Client: The target is UPF0102 protein SAMN02745129_3518, from Pseudomonadota, with this sequence: MTRARGDWAEQRACDFLQAQGLTPLARNVHCRFGEVDLVMQASNQLVFVEVKYRRSGGFGGASAAVTPAKQQKLRLAAQWYLQQHGWEDRPCRFDVVAMTGEHIDWIENAF
The binder is a 74-residue minibinder, and the first template is: MKYIILESKTVKLSDGSEARLSLLQKENGVFYITLEDKNGTEQMIILTDFNPTEEDLEEARERYREILEELLNQ

Modelled complex:
């Protein structure tokens, strides 16, 4: 297993979202309790993004579903990120970018 | 929010570009490490809760040095 494949997917997701007009603010935000793959800005709204990748489609392909446990970890990391910038009052949302091979499925407000 | 820069160094990434690796302490006491690239995009590791201990500071400095050495040895 290599980080290169994960980094590729995150970079491709970031490029895709930039092409949609979002501005990247951060990548790979880690805290003790979780992590956020990408932090983007859409106008005045902060967008926390989970990137999911599968090499090829099997049954279901790269599912947009994020487990409740992962949702909580993402929420905690987002909360810590907001605190570090003093942005607790800014509107935010959680998106998923699900990638199966070359296909990209962008799910806004995924949870 | 105000912060104190505890450590900072400009490093060259594998693509030849420069980035700044910093160990910071925010006004709320939290230690964190950032790597900010030429475009202003940051990677961030939030190291502690509020009210970090002296041991937390030692661990933060050690973590910073580990990352710095990894970047310098690329």
């Amino acid at each position: 297993m290599t980080r290169a494949r994960g980094d590729w997917a995150e970079q491709r997701a970031c490029d895709f979202l930039q092409a949609q007009g979002l501005t990247p603010l951060a990548r790979n935000v880690h805290c003790r309790f979780g992590e956020v793959d990408l932090v983007m800005q859409a106008s005045n709204q902060l967008v926390f993004v989970e990137v999911k990748y599968r090499r090829s489609g099997g049954f279901g392909g790269a599912s947009a579903a994020v487990t409740p446990a992962k949702q909580q970890k993402l929420r905690l990391a987002a909360q810590w990120y907001l605190q570090q910038h003093g942005w607790e009052d800014r509107p935010c949302r959680f998106d998923v970018v699900a990638m199966t091979g070359e296909h990209i499925d962008w799910i806004e407000n995924a949870f | 929010m105000k912060y104190i820069i505890l450590e900072s160094k400009t490093v060259k990434l594998s693509d030849g570009s420069e980035a700044r690796l910093s160990l910071l302490q925010k006004e709320n006491g939290v230690f964190y490490i950032t790597l900010e690239d030429k475009n202003g995009t940051e990677q961030m590791i939030i190291l502690t809760d509020f009210n970090p201990t002296e041991e937390d500071l030692e661990e933060a400095r050690e973590r910073y040095r580990e990352i710095l050495e990894e970047l310098l040895n690329q």
Every structure and every binding outcome discussed here is computed by a structure prediction model; no assay has measured any of it.
The first mutant is p.Ser14Lys/p.Gln43Glu. Ser14 lies in a loop and Gln43 in the fourth strand of the binder. What happens?

Consultant: Computed binding goes down, so the template stays as it is. In the template, Ser14 has no steady contact with the target, while Gln43 packs against the target's Arg27 and hydrogen-bonds to its Asn28. The model gives the mutant no reliable pose, so its new contacts can't be read. Losing the neutral amide at 43 may matter, but the pair alone can't show which substitution does the harm.

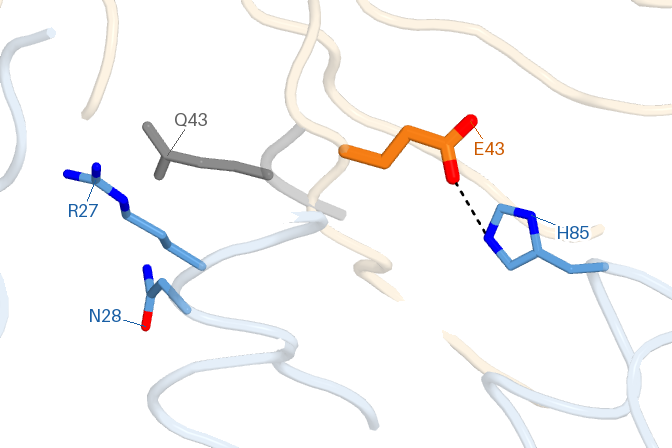
Close-up of p.Gln43Glu near the target's Arg27, Asn28 and His85, with the old side chain in gray, the new one in orange and the target's residues in blue. Dashes in these pictures mark polar contacts in a single prediction; only those that persist from model to model count as bonds in the text.

Client: Now p.Lys26Met/p.Gln43Glu, on the same template. Lys26 is in the binder's second strand. Does trading its charge for a greasy side chain, alongside the acid at 43, change the result?

Consultant: This mutant is also predicted to be harmful, and the template is kept. Lys26 packs on the target's Gln84 and its side chain hydrogen-bonds to that residue's backbone; Met26 can't make such a bond. Gln43 again gives up its amide beside Arg27 and Asn28. Either change could contribute, and with no dependable pose for the mutant, the loss can't be divided between them.

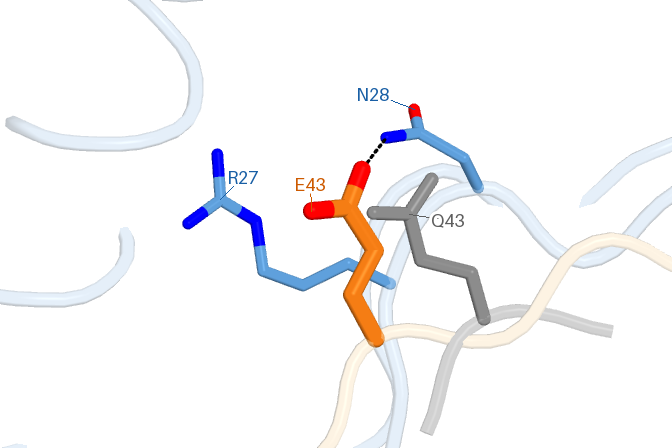
Close-up of p.Gln43Glu, from the mutant that also carries p.Lys26Met, near the target's Arg27 and Asn28.

Client: What about p.Met44Leu/p.Ile46Leu? Both residues are in strand four, and both stay hydrophobic.

Consultant: The two substitutions together are predicted to diminish binding, and neither is carried forward. Met44 packs on the target's Val29 and Gln84, and Ile46 on Cys31, Trp80 and Gln84. Both also pair backbone to backbone with the target's His30. Hydrophobicity is kept, so side-chain shape may be what matters: leucine differs in shape from both methionine and isoleucine. That is only an inference, since the mutant's pose is too uncertain to show which contacts fail.

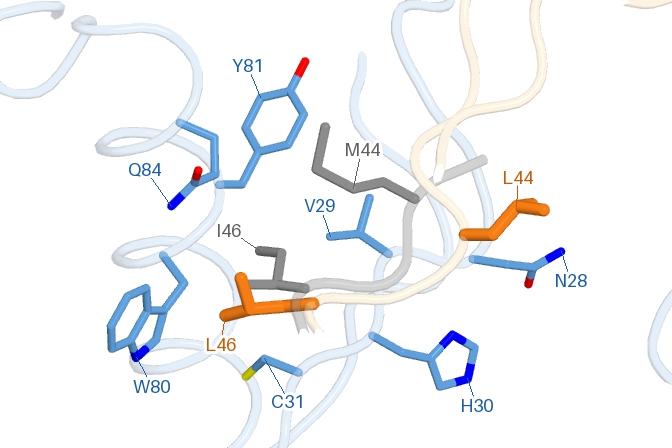
Close-up of p.Met44Leu/p.Ile46Leu, laid onto the earlier design's pose, near the target's Asn28, Val29, His30, Cys31, Trp80, Tyr81 and Gln84.

Client: Take p.Ser14Lys by itself, then. Does a positive charge in that loop do anything?

Consultant: It is predicted to be harmless, with computed binding essentially unchanged, and the template keeps Ser14. Neither serine nor lysine makes a steady contact with the target, which fits the flat result. It also makes Gln43Glu the likelier source of the loss in the first mutant.

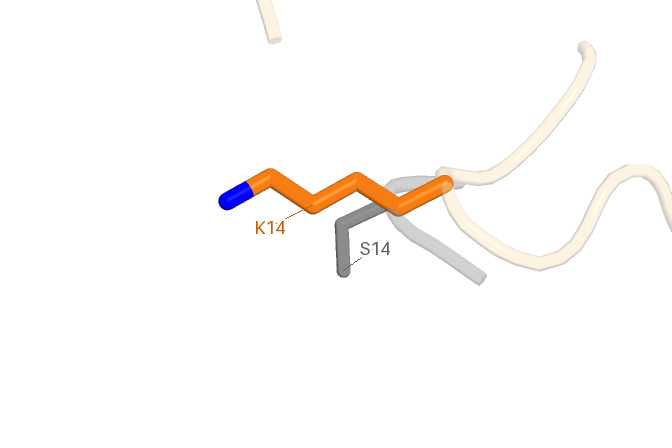
Close-up of p.Ser14Lys, with no target residue close enough to be drawn.

Client: Next is p.Lys26Met/p.Thr41Ile. Thr41 is in strand four, near the target's Ala26. How does this pair fare?

Consultant: Computed binding goes up, and both substitutions enter the template. Met26 loses the lysine's hydrogen bond to the backbone of the target's Gln84 but still packs on that residue. Ile41 keeps the contact with Ala26 and adds Pro24. Elsewhere, the binder's Val30 now also reaches Trp80, and its Tyr32 packs on Gln84. A larger hydrophobic side chain at 41 plausibly suits Pro24 and Ala26, though the credit belongs to the pair until the two are tested apart.

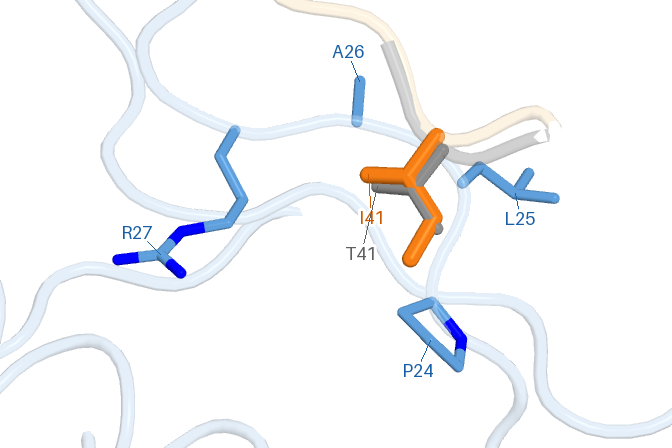
Close-up of p.Thr41Ile near the target's Pro24, Leu25, Ala26 and Arg27.

Client: On this new template, consider p.Asn28Asp/p.Ile41Val. The binder's own Asn28 is in a loop, and valine is slightly smaller than isoleucine.

Consultant: The mutant is predicted to be strongly harmful, so the template retains Asn28 and Ile41. The binder's Asn28 only grazes the target's Gln83, whereas Ile41 packs on Pro24 and Ala26. Valine has less surface to offer those two residues, and aspartate brings in a negative charge. Either could hurt, but the pair leaves the cause open, and no trustworthy pose emerges to settle it.

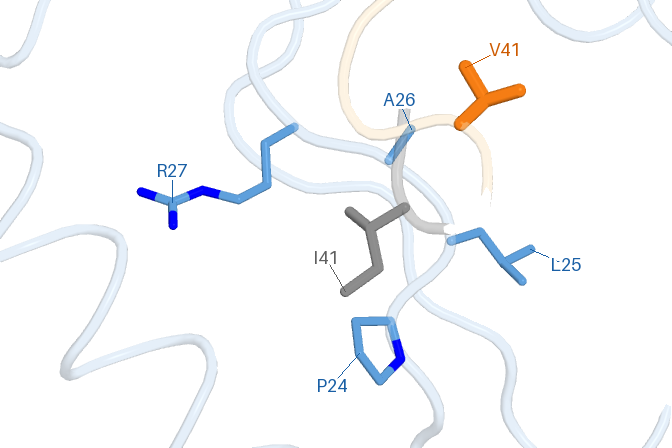
Close-up of p.Ile41Val, laid onto the earlier design's pose, near the target's Pro24, Leu25, Ala26 and Arg27.

Client: Position 43 has so far changed only in company. What does p.Gln43Glu do alone?

Consultant: It sends computed binding down by a wide margin, and Gln43 stays. In this template, Gln43 packs on the target's Met1 and Arg27. An acid beside an arginine might look attractive on charge alone, yet the prediction goes the other way. The contacts don't explain why, because the model finds no dependable arrangement for the mutant.

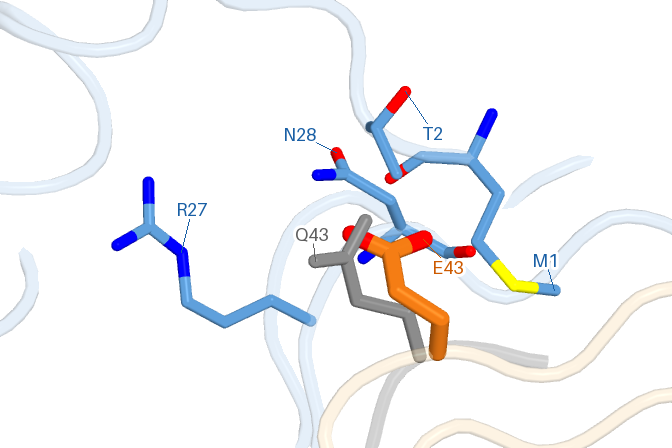
Close-up of p.Gln43Glu, laid onto the earlier design's pose, near the target's Met1, Thr2, Arg27 and Asn28.

Client: And its neighbour, in p.Glu42Asp? The charge stays the same and the side chain becomes shorter.

Consultant: Predicted binding falls sharply here too, so Glu42 remains. Its backbone pairs with the target's Leu25 and Arg27, while its side chain packs on Ala26 and hydrogen-bonds to His85. Since the charge is unchanged, reach is the likely issue: aspartate may be too short to serve both residues. The mutant's own contacts are too uncertain to confirm that.

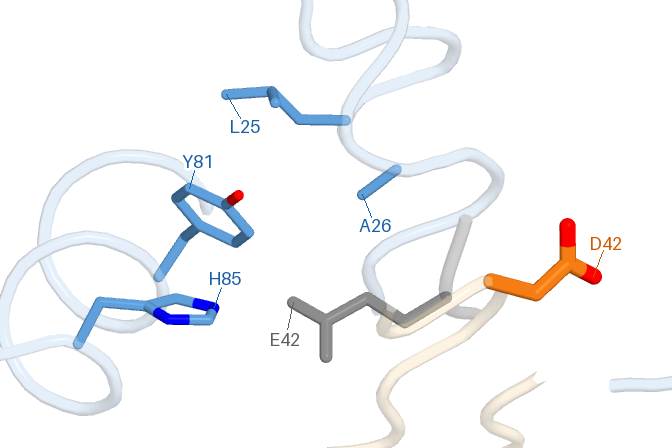
Close-up of p.Glu42Asp, laid onto the earlier design's pose, near the target's Leu25, Ala26, Tyr81 and His85.

Client: What if that substitution is joined by one in the loop after the strand, as p.Glu42Asp/p.Phe50Ser?

Consultant: The double mutant is predicted to be badly harmful, and the template is unchanged. Phe50 packs on the target's Trp80, an aromatic contact that a small, polar serine can't reproduce. Even so, Glu42Asp alone already brings a large loss, so this result can't tell us how much Phe50 matters. Again, the pose is not one to rely on.

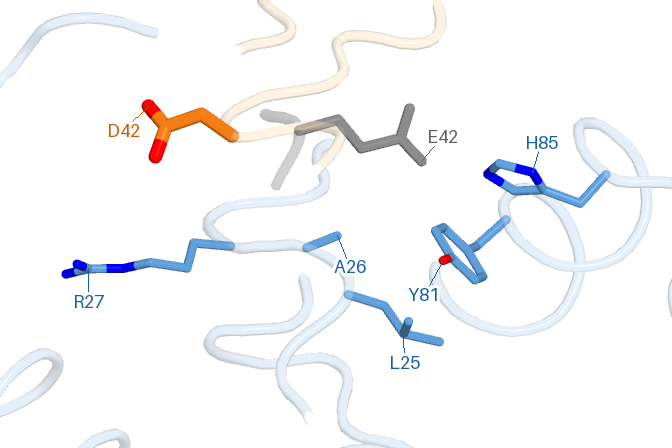
Close-up of p.Glu42Asp, from the mutant that also carries p.Phe50Ser, laid onto the earlier design's pose near the target's Leu25, Ala26, Arg27, Tyr81 and His85.

Client: Turn to strand three and p.Tyr32Thr. Tyr32 both packs on the target's Gln84 and hydrogen-bonds to it. Is a much smaller side chain enough?

Consultant: More than enough: computed binding rises by a large margin, and Thr32 joins the template. Threonine keeps the hydrogen bond to Gln84 but gives up the tyrosine's packing. Perhaps a compact polar residue simply fits better beside this polar partner. The contact list shows no gain, however, so it doesn't account for the size of the improvement.

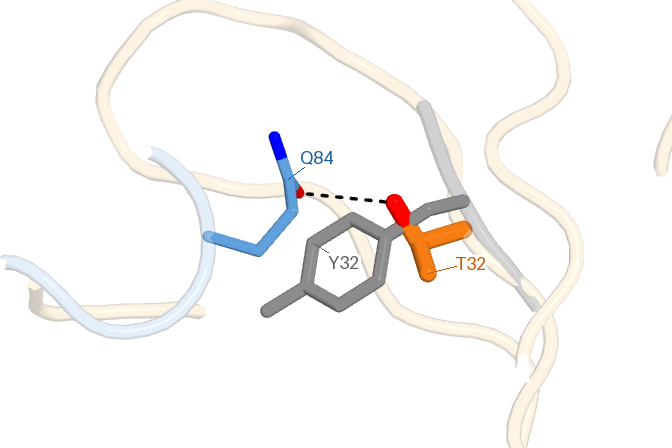
Close-up of p.Tyr32Thr near the target's Gln84.

Client: How about p.Leu71Ile, near the end of the binder's helix?

Consultant: It makes no real difference to predicted binding, and Leu71 is kept. Leucine has no steady contact with the target; isoleucine picks up packing on Thr2. One added contact at this edge apparently counts for little.

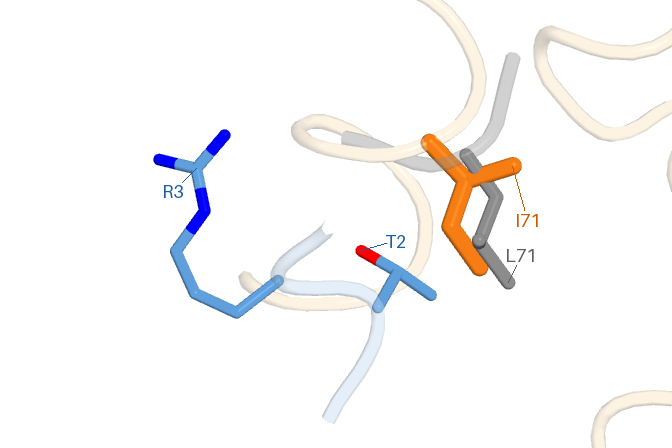
Close-up of p.Leu71Ile near the target's Thr2 and Arg3.

Client: The template has changed since p.Gln43Glu was tested alone. Does it behave differently now?

Consultant: No, it is still predicted to diminish binding greatly, and Gln43 stays. This time the model does give a readable pose. Gln43 packs on the target's Arg27 and hydrogen-bonds to Asn28. Glu43 instead hydrogen-bonds to the backbone of Arg3, packs on Arg3, Asn28 and His30, and pairs through its backbone with Arg27.

Other contacts shift as well. The binder's Met1 packs on His85, its Asn28 bonds to the backbone of Gln83, and its Val30 packs on Gln84. In exchange, Ile41 loses Pro24, and Glu42 loses both its backbone bond with Leu25 and its packing on Ala26. The acid finds partners, but probably at the expense of neighbours in the same strand.

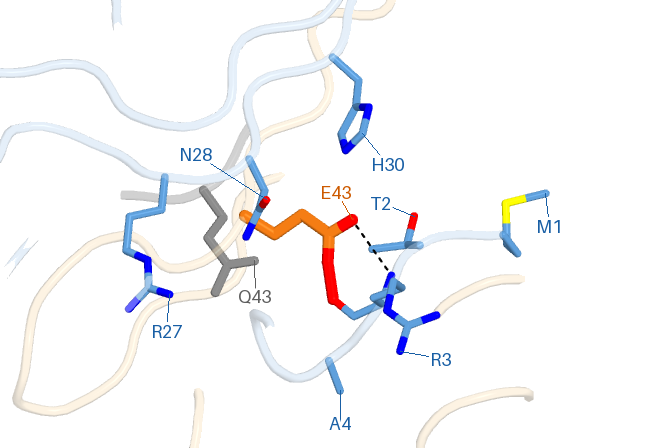
Close-up of p.Gln43Glu near the target's Met1, Thr2, Arg3, Ala4, Arg27, Asn28 and His30.

Client: Back to the helix: does reversing the charge with p.Glu70Arg matter?

Consultant: It is predicted to be harmless, with no meaningful shift, and Glu70 stays in the template. Neither side chain holds a steady contact with the target, so there is little for the change of charge to act on.

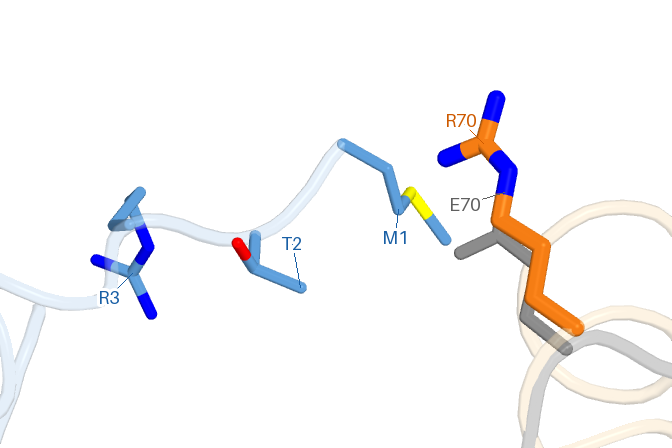
Close-up of p.Glu70Arg near the target's Met1, Thr2 and Arg3.

Client: And p.Asp49Glu, in the loop after strand four? The acid stays but gets longer.

Consultant: Computed binding holds level, and Asp49 is kept. The contacts do change: Asp49 forms a salt bridge with the target's Arg32, while Glu49 packs on Phe33 and Trp80 instead. One set of contacts seems to make up for the other.

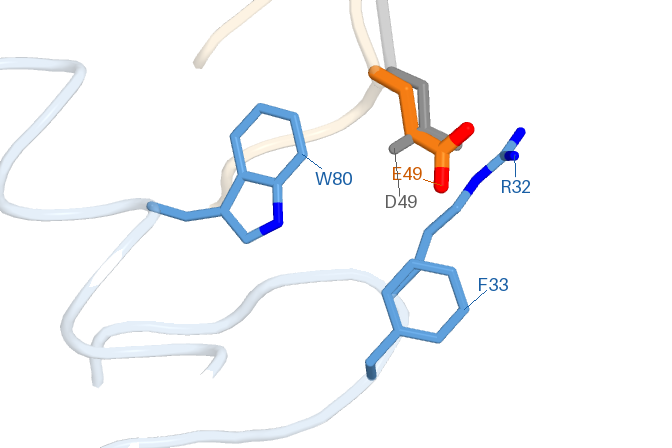
Close-up of p.Asp49Glu near the target's Arg32, Phe33 and Trp80.

Client: Now the binder's first residue, in p.Met1Arg/p.Ser14Lys. Met1 only brushes the target's Gln83, Gln84, His85 and Gly86. What does the pair do?

Consultant: The pair is predicted to boost binding, and both substitutions are carried forward. Arg1 packs on those same four residues, hydrogen-bonds through its side chain to the backbone of Gln83, pairs backbone to backbone with His85, and forms a salt bridge with Glu88. A positive charge near that glutamate is a sensible match. Lys14 still touches nothing steadily and was neutral alone on an earlier template, so Arg1 is the likelier source of the gain, though it hasn't been tested by itself.

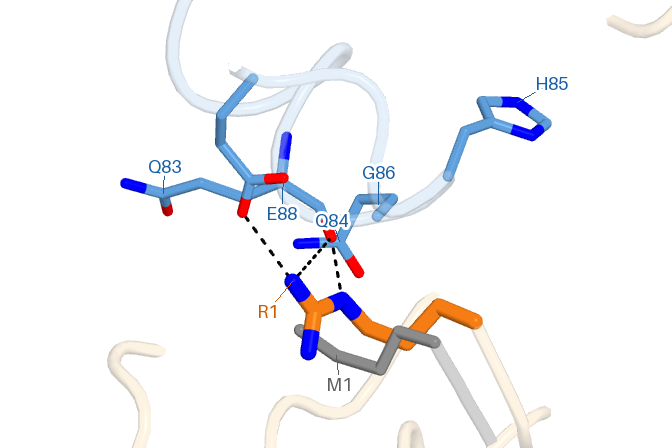
Close-up of p.Met1Arg near the target's Gln83, Gln84, His85, Gly86 and Glu88.

Client: With Arg1 and Lys14 in place, what does p.Glu70Tyr do in the helix?

Consultant: It cuts computed binding severely, so Glu70 stays. Glu70 merely grazes the target's Thr2, and Tyr70 has no steady contact at all. The changes appear elsewhere. Ile41 gains backbone pairing with Arg27, and Glu42 gains a salt bridge with Arg27 and a backbone hydrogen bond to Asn28. Meanwhile Arg1 loses its bond to the backbone of Gln83 and its packing on Gln83 and Gln84. Arginine at 70 was harmless on the previous template, so the bulky aromatic ring is a plausible culprit, but the contacts don't prove it.

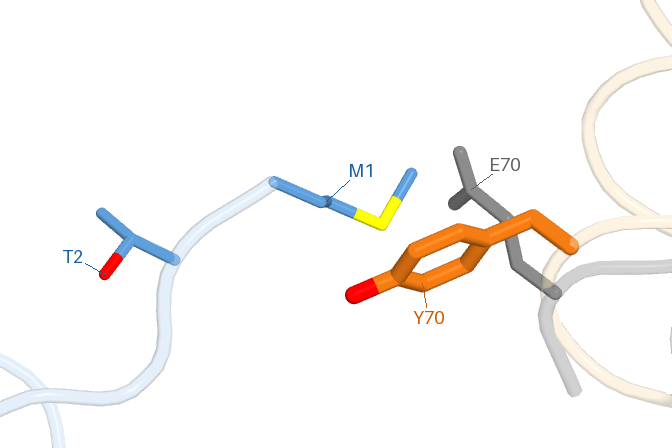
Close-up of p.Glu70Tyr near the target's Met1 and Thr2.

Client: Which design stands as the overall best?

Consultant: The template that enters that last comparison. It carries p.Met1Arg/p.Ser14Lys/p.Lys26Met/p.Tyr32Thr/p.Thr41Ile, and its predicted binding is far better than that of the starting design. Its sequence is: RKYIILESKTVKLKDGSEARLSLLQMENGVFTITLEDKNGIEQMIILTDFNPTEEDLEEARERYREILEELLNQ

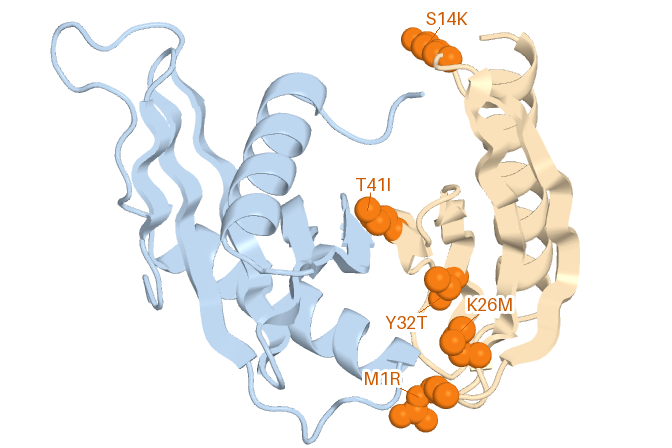
The whole final complex, with the target in pale blue, the binder in pale orange and the side chains that differ from the start shown as orange spheres.

Client: So what does this target want from a binder?

Consultant: Above all, the predictions favor an intact fourth strand, lying along the target's strand from Pro24 to Cys31. Position 41 calls for a hydrophobic side chain, with isoleucine reaching Pro24 and Ala26. Position 42 needs glutamate's full length, for Ala26 and His85. Position 43 needs a neutral glutamine by Arg27 and Asn28; glutamate there is harmful alone on two templates. Met44 and Ile46 are best left alone, since changing both to leucine costs binding in the model, though which one matters is unknown.

Around the target's Gln84, the model prefers a small polar threonine at 32 and accepts methionine at 26, the latter judged only alongside other changes. At position 1, a long, positive arginine suits Glu88 and the neighbouring backbone, with the caveat that it arrived together with Lys14.

Positions 14 and 71 tolerate the substitutions tried, as does 49 when it stays acidic. Position 70 accepts arginine but not tyrosine, so a residue with little contact isn't automatically free to change. Phe50 remains an open question, and keeping its aromatic contact with Trp80 is the cautious choice.